# Nanobody mutations against a CopG family transcriptional regulator

The target is a bacterial CopG family transcriptional regulator.

Target sequence: MPEAEKITINMNVVDLGKVDLLVEEGFYSNRTDFIRTAIRNQLNRHDDEVRTSMSRRELAIGVISYDRAELEWHAEAGERLNIALTGLLSIASDVSPELARQTIQSIKIVGVFRASKAVKDALADRTH

Starting nanobody, numbered sequentially rather than by an antibody scheme: EVQLVESGGGLVQAGGSLRLSCVASGITISNNWMAWYRQPPGNERDWVATIKDDRAYYADSVKGRFTVSRDNAKNTLYLQMNSLEPEDTATYYCWDDDYKIWGQGTLVTVSS

Structure prediction before any mutation:
Amino acid sequence: MPEAEKITINMNVVDLGKVDLLVEEGFYSNRTDFIRTAIRNQLNRHDDEVRTSMSRRELAIGVISYDRAELEWHAEAGERLNIALTGLLSIASDVSPELARQTIQSIKIVGVFRASKAVKDALADRTH
Amino acid sequence: EVQLVESGGGLVQAGGSLRLSCVASGITISNNWMAWYRQPPGNERDWVATIKDDRAYYADSVKGRFTVSRDNAKNTLYLQMNSLEPEDTATYYCWDDDYKIWGQGTLVTVSS
Repeated sequence: MPEAEKITINMNVVDLGKVDLLVEEGFYSNRTDFIRTAIRNQLNRHDDEVRTSMSRRELAIGVISYDRAELEWHAEAGERLNIALTGLLSIASDVSPELARQTIQSIKIVGVFRASKAVKDALADRTH
Repeated sequence: EVQLVESGGGLVQAGGSLRLSCVASGITISNNWMAWYRQPPGNERDWVATIKDDRAYYADSVKGRFTVSRDNAKNTLYLQMNSLEPEDTATYYCWDDDYKIWGQGTLVTVSS
């Protein structure tokens, strides 16, 4: 299962009431099922626009995670990463700020960047 | 010549304290990303703590027990180690991330 991120939004109570009726009638398993389906449908309607925007900005789609072992491999190879992503970038808590600075040359992210405060601070000068 | 020289290691009983020093020469460390690492016998070198300006960061295994600090007037990095445990036994290294240099290391042995 892909990495999930929690969001909190305020919604119109009449709309939520209608969603609850659909759940009670068995059209959806729960509120979350309705919301995820609605978002997926709306994203599908905008698929061309999203694809064009990502191509123009040179962004990939996805979830990318790095841990200490992976970054140490890149460091040993003398490789520096340039990350351009729409989605989630996650750097594990076992990555030191110095290892991150050694192995990551640039970050361009539209979405969520999850990392320790130490790593986020260490990469701030190269996060766009 | 540019070098980092660690000192202050030794033998200490569990629960004790030590203060490590890292004196820099040939460079000024005042604004640099500086770190302490440690290498337990037969193991990899592990990150311990990092300091940048007045901000300090710690590995989970040492939080609340170790304090990293810097005295810019003496061009010296410190590691105050309290509540030492046998698992803290290691050679401790000073690292300057801006200049990419290591010190020679200082051995800390914590006996039970």

All structures and binding effects described here are computed predictions, not measurements.

Trial 1. The mutation Y99N replaces a CDR3 tyrosine that has no lasting contact with the target. The variant is predicted to bind better than the starting design and becomes the reference, the best design so far, on which the next mutations are made. N99 makes no lasting contact either, so its contacts do not explain the gain.

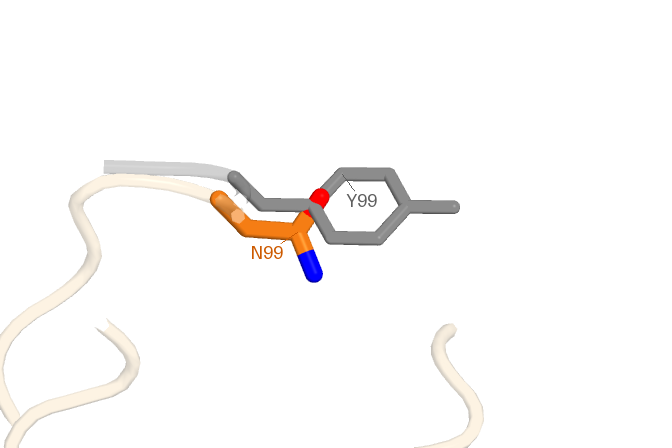
Y99N, with no target residue near enough to draw; close-ups show the old side chain in gray, the new one in orange and target residues in blue. These views use one predicted model apiece and draw its polar contacts as dashes; some don't hold up in repeat predictions, and the text doesn't count them.

Trial 2. Y57H and D98W are made together. In CDR2, Y57 lies against target K117, A118 and D121 and hydrogen-bonds to D121, while D98 in CDR3 forms a salt bridge with target R101. The pair is predicted to bind far worse, and the complex cannot be modelled reliably. Histidine has a shorter reach than tyrosine and tryptophan lacks aspartate's charge, so either could be responsible.

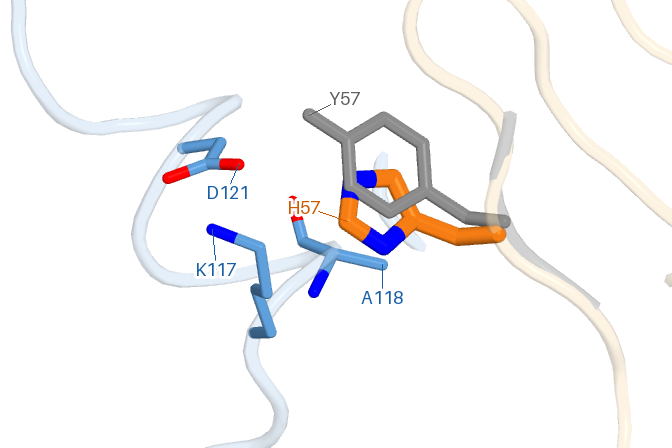
Y57H overlaid on the reference pose, beside target K117, A118 and D121.

Trial 3. D97S alters a CDR3 aspartate that touches target E98 and pairs with target R101. This variant is predicted to bind worse. S97 hydrogen-bonds to both residues, but a neutral hydroxyl is probably a poor substitute for the salt bridge. Elsewhere, binder W47 gains contact with E98, but binder Y37 loses a hydrogen bond to it, and binder T50 and Y57 lose contact with target P97 and K117, respectively. Binder K100 also comes near the like charge of target R80.

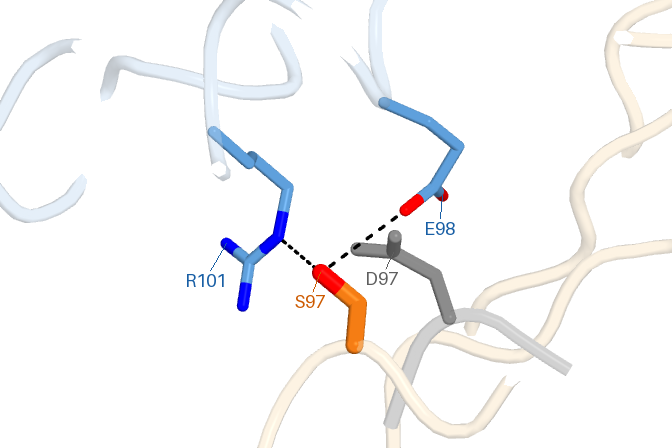
D97S with target E98 and R101.

Trial 4. A35I enlarges a CDR1 alanine resting against target E98, and Y57L replaces the tyrosine bonded to target D121. Predicted binding is far worse, with no dependable placement of the nanobody. Isoleucine may crowd the glutamate, and leucine offers no hydrogen bond, but the two effects cannot be separated.

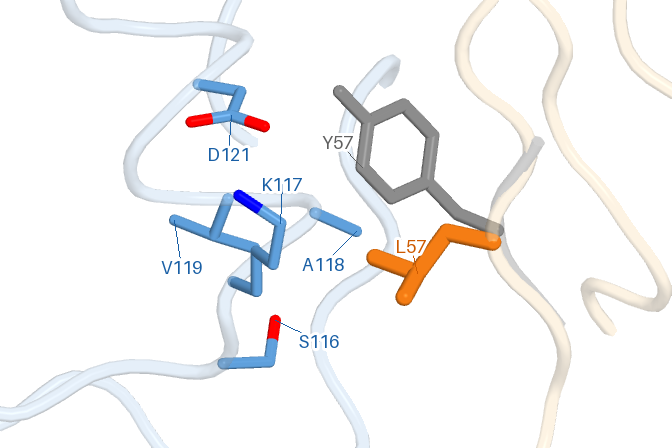
Y57L overlaid on the reference pose, with target residues including K117, A118 and D121.

Trial 5. W33E changes the CDR1 tryptophan that covers target R101, D121 and A122. It comes with T50V in CDR2, where threonine touches target P97 and E98 and hydrogen-bonds to E98. The design is predicted to bind far worse, and its position on the target is uncertain. Plausible costs include the lost ring, a new negative charge near D121 and the missing threonine hydroxyl.

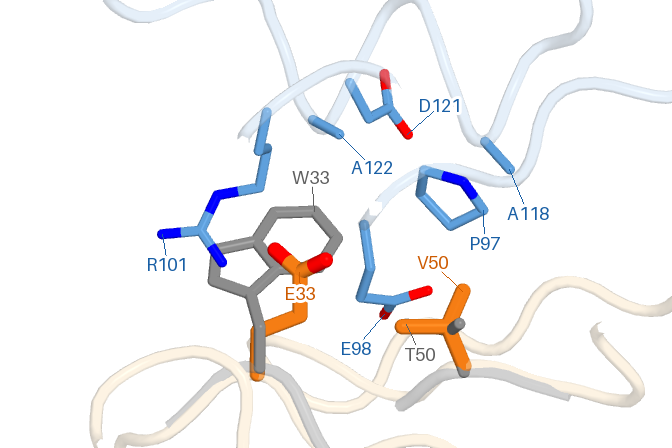
W33E and T50V overlaid on the reference pose, with target residues including E98, R101 and D121.

Trial 6. Y57F removes only the hydroxyl from the tyrosine that meets target K117, A118 and D121. The variant is predicted to bind far worse and yields no trustworthy complex. Since the ring is retained, the hydrogen bond to D121 appears to be central. Its loss could also account for trial 4.

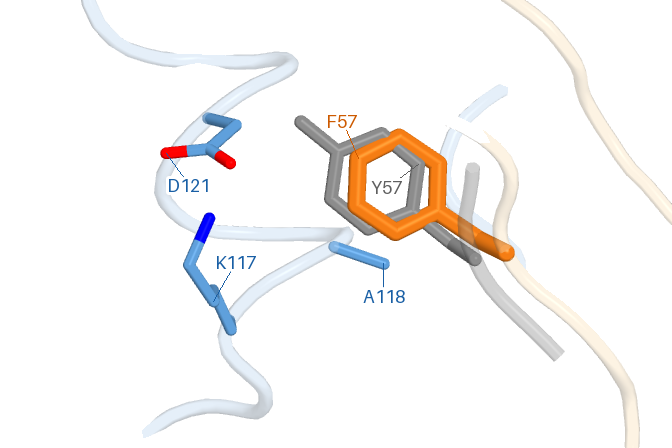
Y57F beside target K117, A118 and D121.

Trial 7. A35K and T50N change two binder residues that contact target E98, the threonine through a hydrogen bond. Together they are predicted to bind far worse, leaving the binding geometry unresolved. Lysine complements glutamate in charge but may be too long for an alanine's space. Asparagine, though polar, may not reproduce threonine's fit against target P97 and E98.

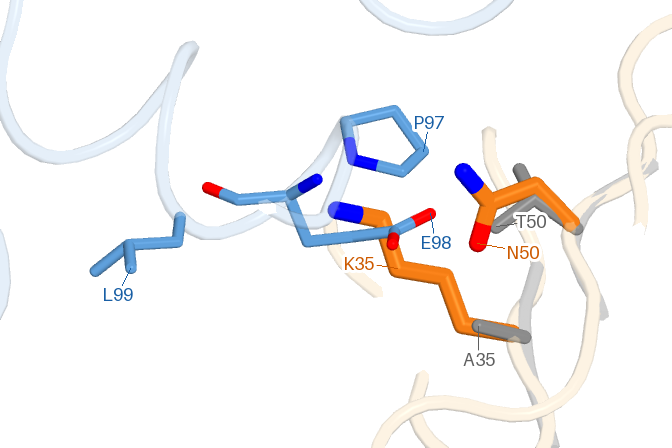
A35K and T50N overlaid on the reference pose, near target P97, E98 and L99.

Trial 8. A35L again replaces the alanine beside target E98, while R55K changes a CDR2 arginine that forms a salt bridge with target D121. The prediction is for far worse binding, without a credible arrangement of the two proteins. Lysine keeps the charge but lacks arginine's broad hydrogen-bonding group. Crowding at position 35 would also fit trials 4 and 7, although that position is never changed alone.

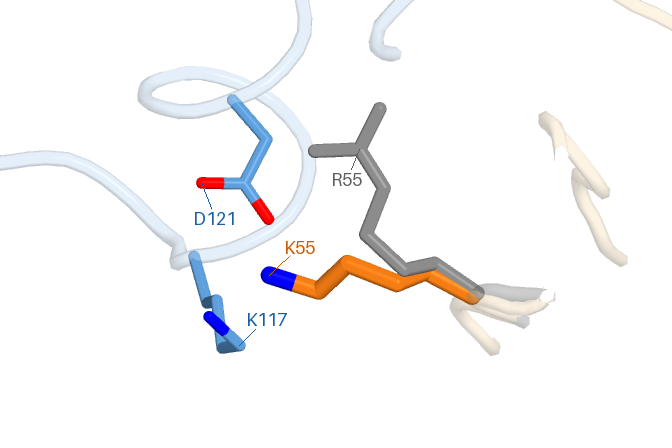
R55K overlaid on the reference pose, beside target K117 and D121.

Trial 9. W33V, on its own, replaces the tryptophan lying across target R101, D121 and A122. It is predicted to bind far worse, and no reliable complex emerges. Valine is hydrophobic but probably much too small to cover the same surface.

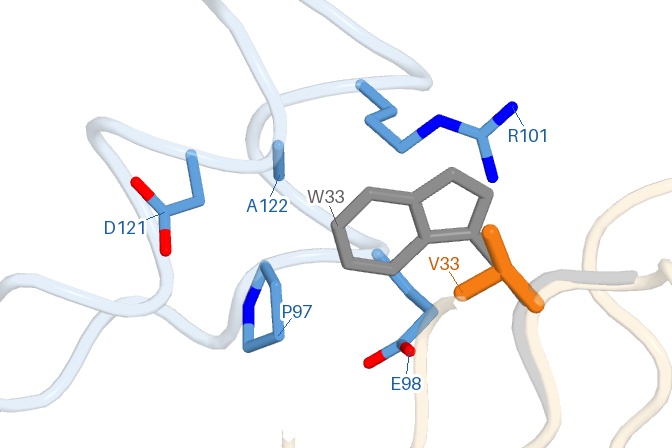
W33V overlaid on the reference pose, with target residues including R101, D121 and A122.

Trial 10. W33D changes the same tryptophan, and W95Y changes a CDR3 tryptophan in contact with target E98. This combination is predicted to bind far worse, with the nanobody's placement in doubt. Given trial 9, losing the ring at position 33 could be enough, so little can be concluded about tyrosine at 95.

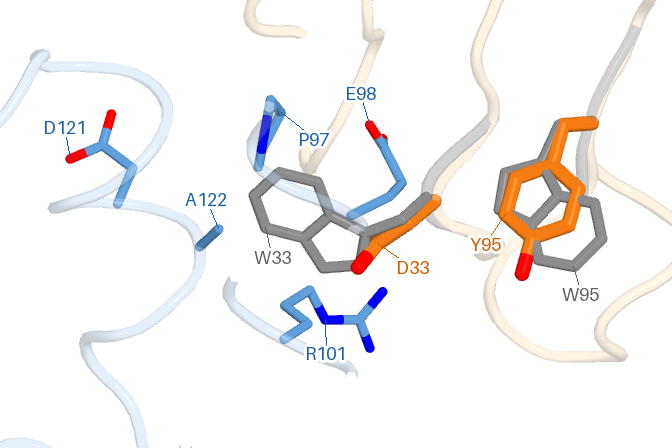
W33D and W95Y overlaid on the reference pose, with target residues including E98, R101 and D121.

Trial 11. T50I and R55T replace two CDR2 residues, one hydrogen-bonded to target E98 and the other paired with target D121. The variant is predicted to bind far worse, and its interface cannot be described with confidence. Isoleucine has no hydroxyl and threonine no charge, so both acids probably lose a partner. Which loss matters more is unknown.

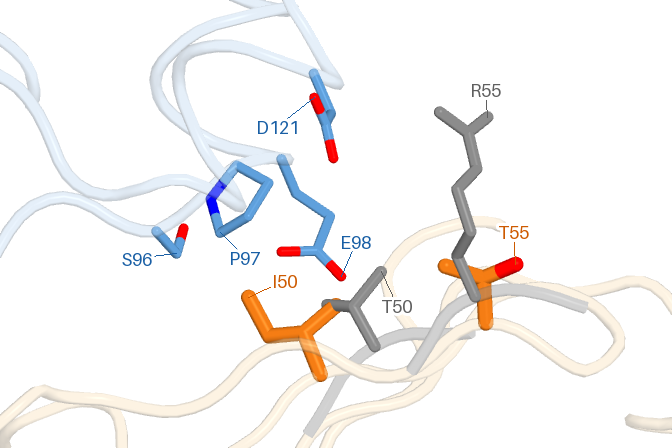
T50I and R55T with target S96, P97, E98 and D121.

Trial 12. W33H puts a smaller aromatic side chain in place of the tryptophan over target R101, D121 and A122. The change is predicted to make binding far worse, and the modelled complex is unreliable. Together with the valine result, this suggests that neither aromatic nor hydrophobic character is sufficient without tryptophan's broad surface.

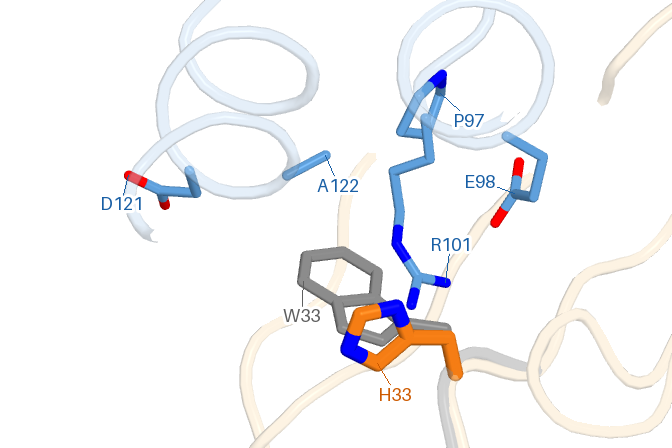
W33H overlaid on the reference pose, with target residues including R101, D121 and A122.

Trial 13. D97E adds one methylene group to the aspartate that touches target E98 and pairs with target R101. The variant is predicted to bind worse. E97 touches both residues but forms no salt bridge, and neighbouring binder D98 loses its own bridge to R101. With trial 3, this suggests that position 97 needs both a negative charge and the short reach of aspartate.

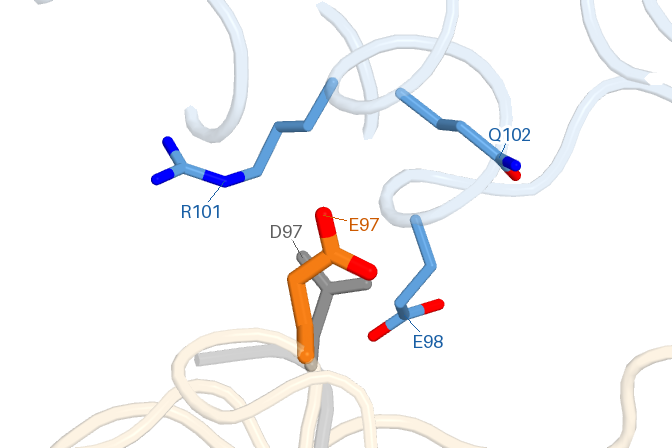
D97E with target E98, R101 and Q102.

Trial 14. T28N changes a CDR1 threonine with no persistent target contact, and W95F shrinks the aromatic residue against target E98. The pair is predicted to bind better, and both mutations enter the reference. N28 remains away from the target, F95 still touches E98, and framework Y37 now rests against E98 too. The smaller ring may let Y37 settle closer, though a contribution from T28N cannot be excluded.

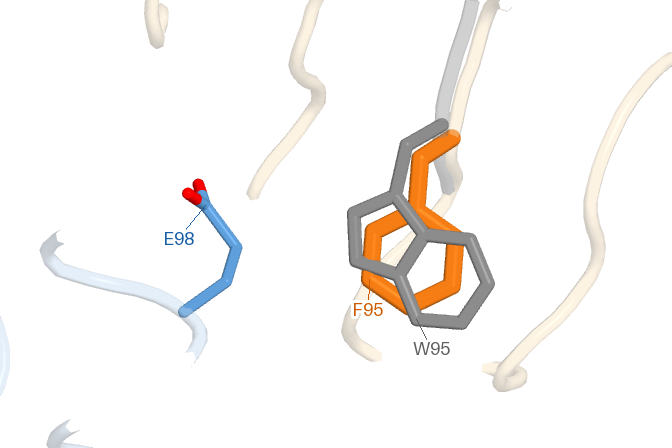
W95F beside target E98.

Trial 15. Y57K replaces the tyrosine bonded to target D121, and D97N neutralizes the aspartate paired with target R101. The design is predicted to bind far worse and has no well-defined position on the target. Lysine could in principle pair with D121, but it lacks the rigid ring, and asparagine cannot form a salt bridge. Earlier single mutations suggest that both positions are sensitive.

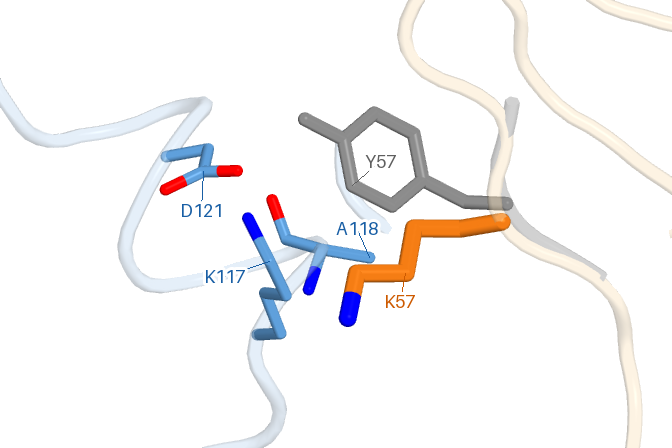
Y57K overlaid on the reference pose, beside target K117, A118 and D121.

Trial 16. M34I changes a CDR1 methionine that only grazes target E98, and K100R changes a CDR3 lysine with no lasting target contact. This variant is predicted to bind better and becomes the reference. I34 has no regular contact with the target, whereas R100 lies against target Q102. Arginine's longer, flat-ended side chain may extend the interface, but neither mutation is tested alone.

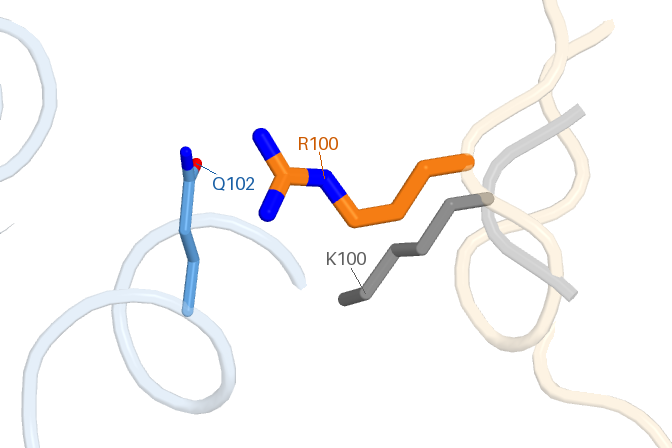
K100R beside target Q102.

The best design overall is that of trial 16, carrying T28N, M34I, W95F, Y99N and K100R. It is predicted to bind far better than the starting nanobody, with moderate confidence in the modelled interface.

Final sequence: EVQLVESGGGLVQAGGSLRLSCVASGINISNNWIAWYRQPPGNERDWVATIKDDRAYYADSVKGRFTVSRDNAKNTLYLQMNSLEPEDTATYYCFDDDNRIWGQGTLVTVSS

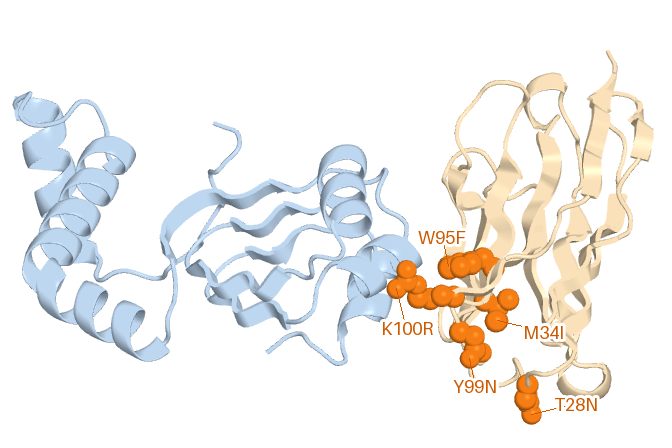
The final complex, with the target in pale blue, the binder in pale orange and side chains that differ from the start as orange spheres.

The predictions favor a binder that fits closely around target E98, R101 and D121. The clearest needs are a broad tryptophan at binder position 33, a tyrosine at 57 with its hydroxyl available to D121, and an aspartate at 97 that pairs with R101 alongside binder D98. Binder T50 and R55 supply polar partners for E98 and D121, and A35 probably needs to stay small, though the evidence for these and for D98 comes only from paired mutations.

The nanobody framework contributes as well, although it is never mutated: Y37 and W47 meet the target's S96–E98 stretch, and E44, R45 and D46 engage target R68. Phenylalanine at 95 and arginine at 100 are favored in the combinations tried. The predictions argue against shrinking W33, removing the Y57 hydroxyl, and neutralizing or lengthening D97, even by substitutions that look conservative.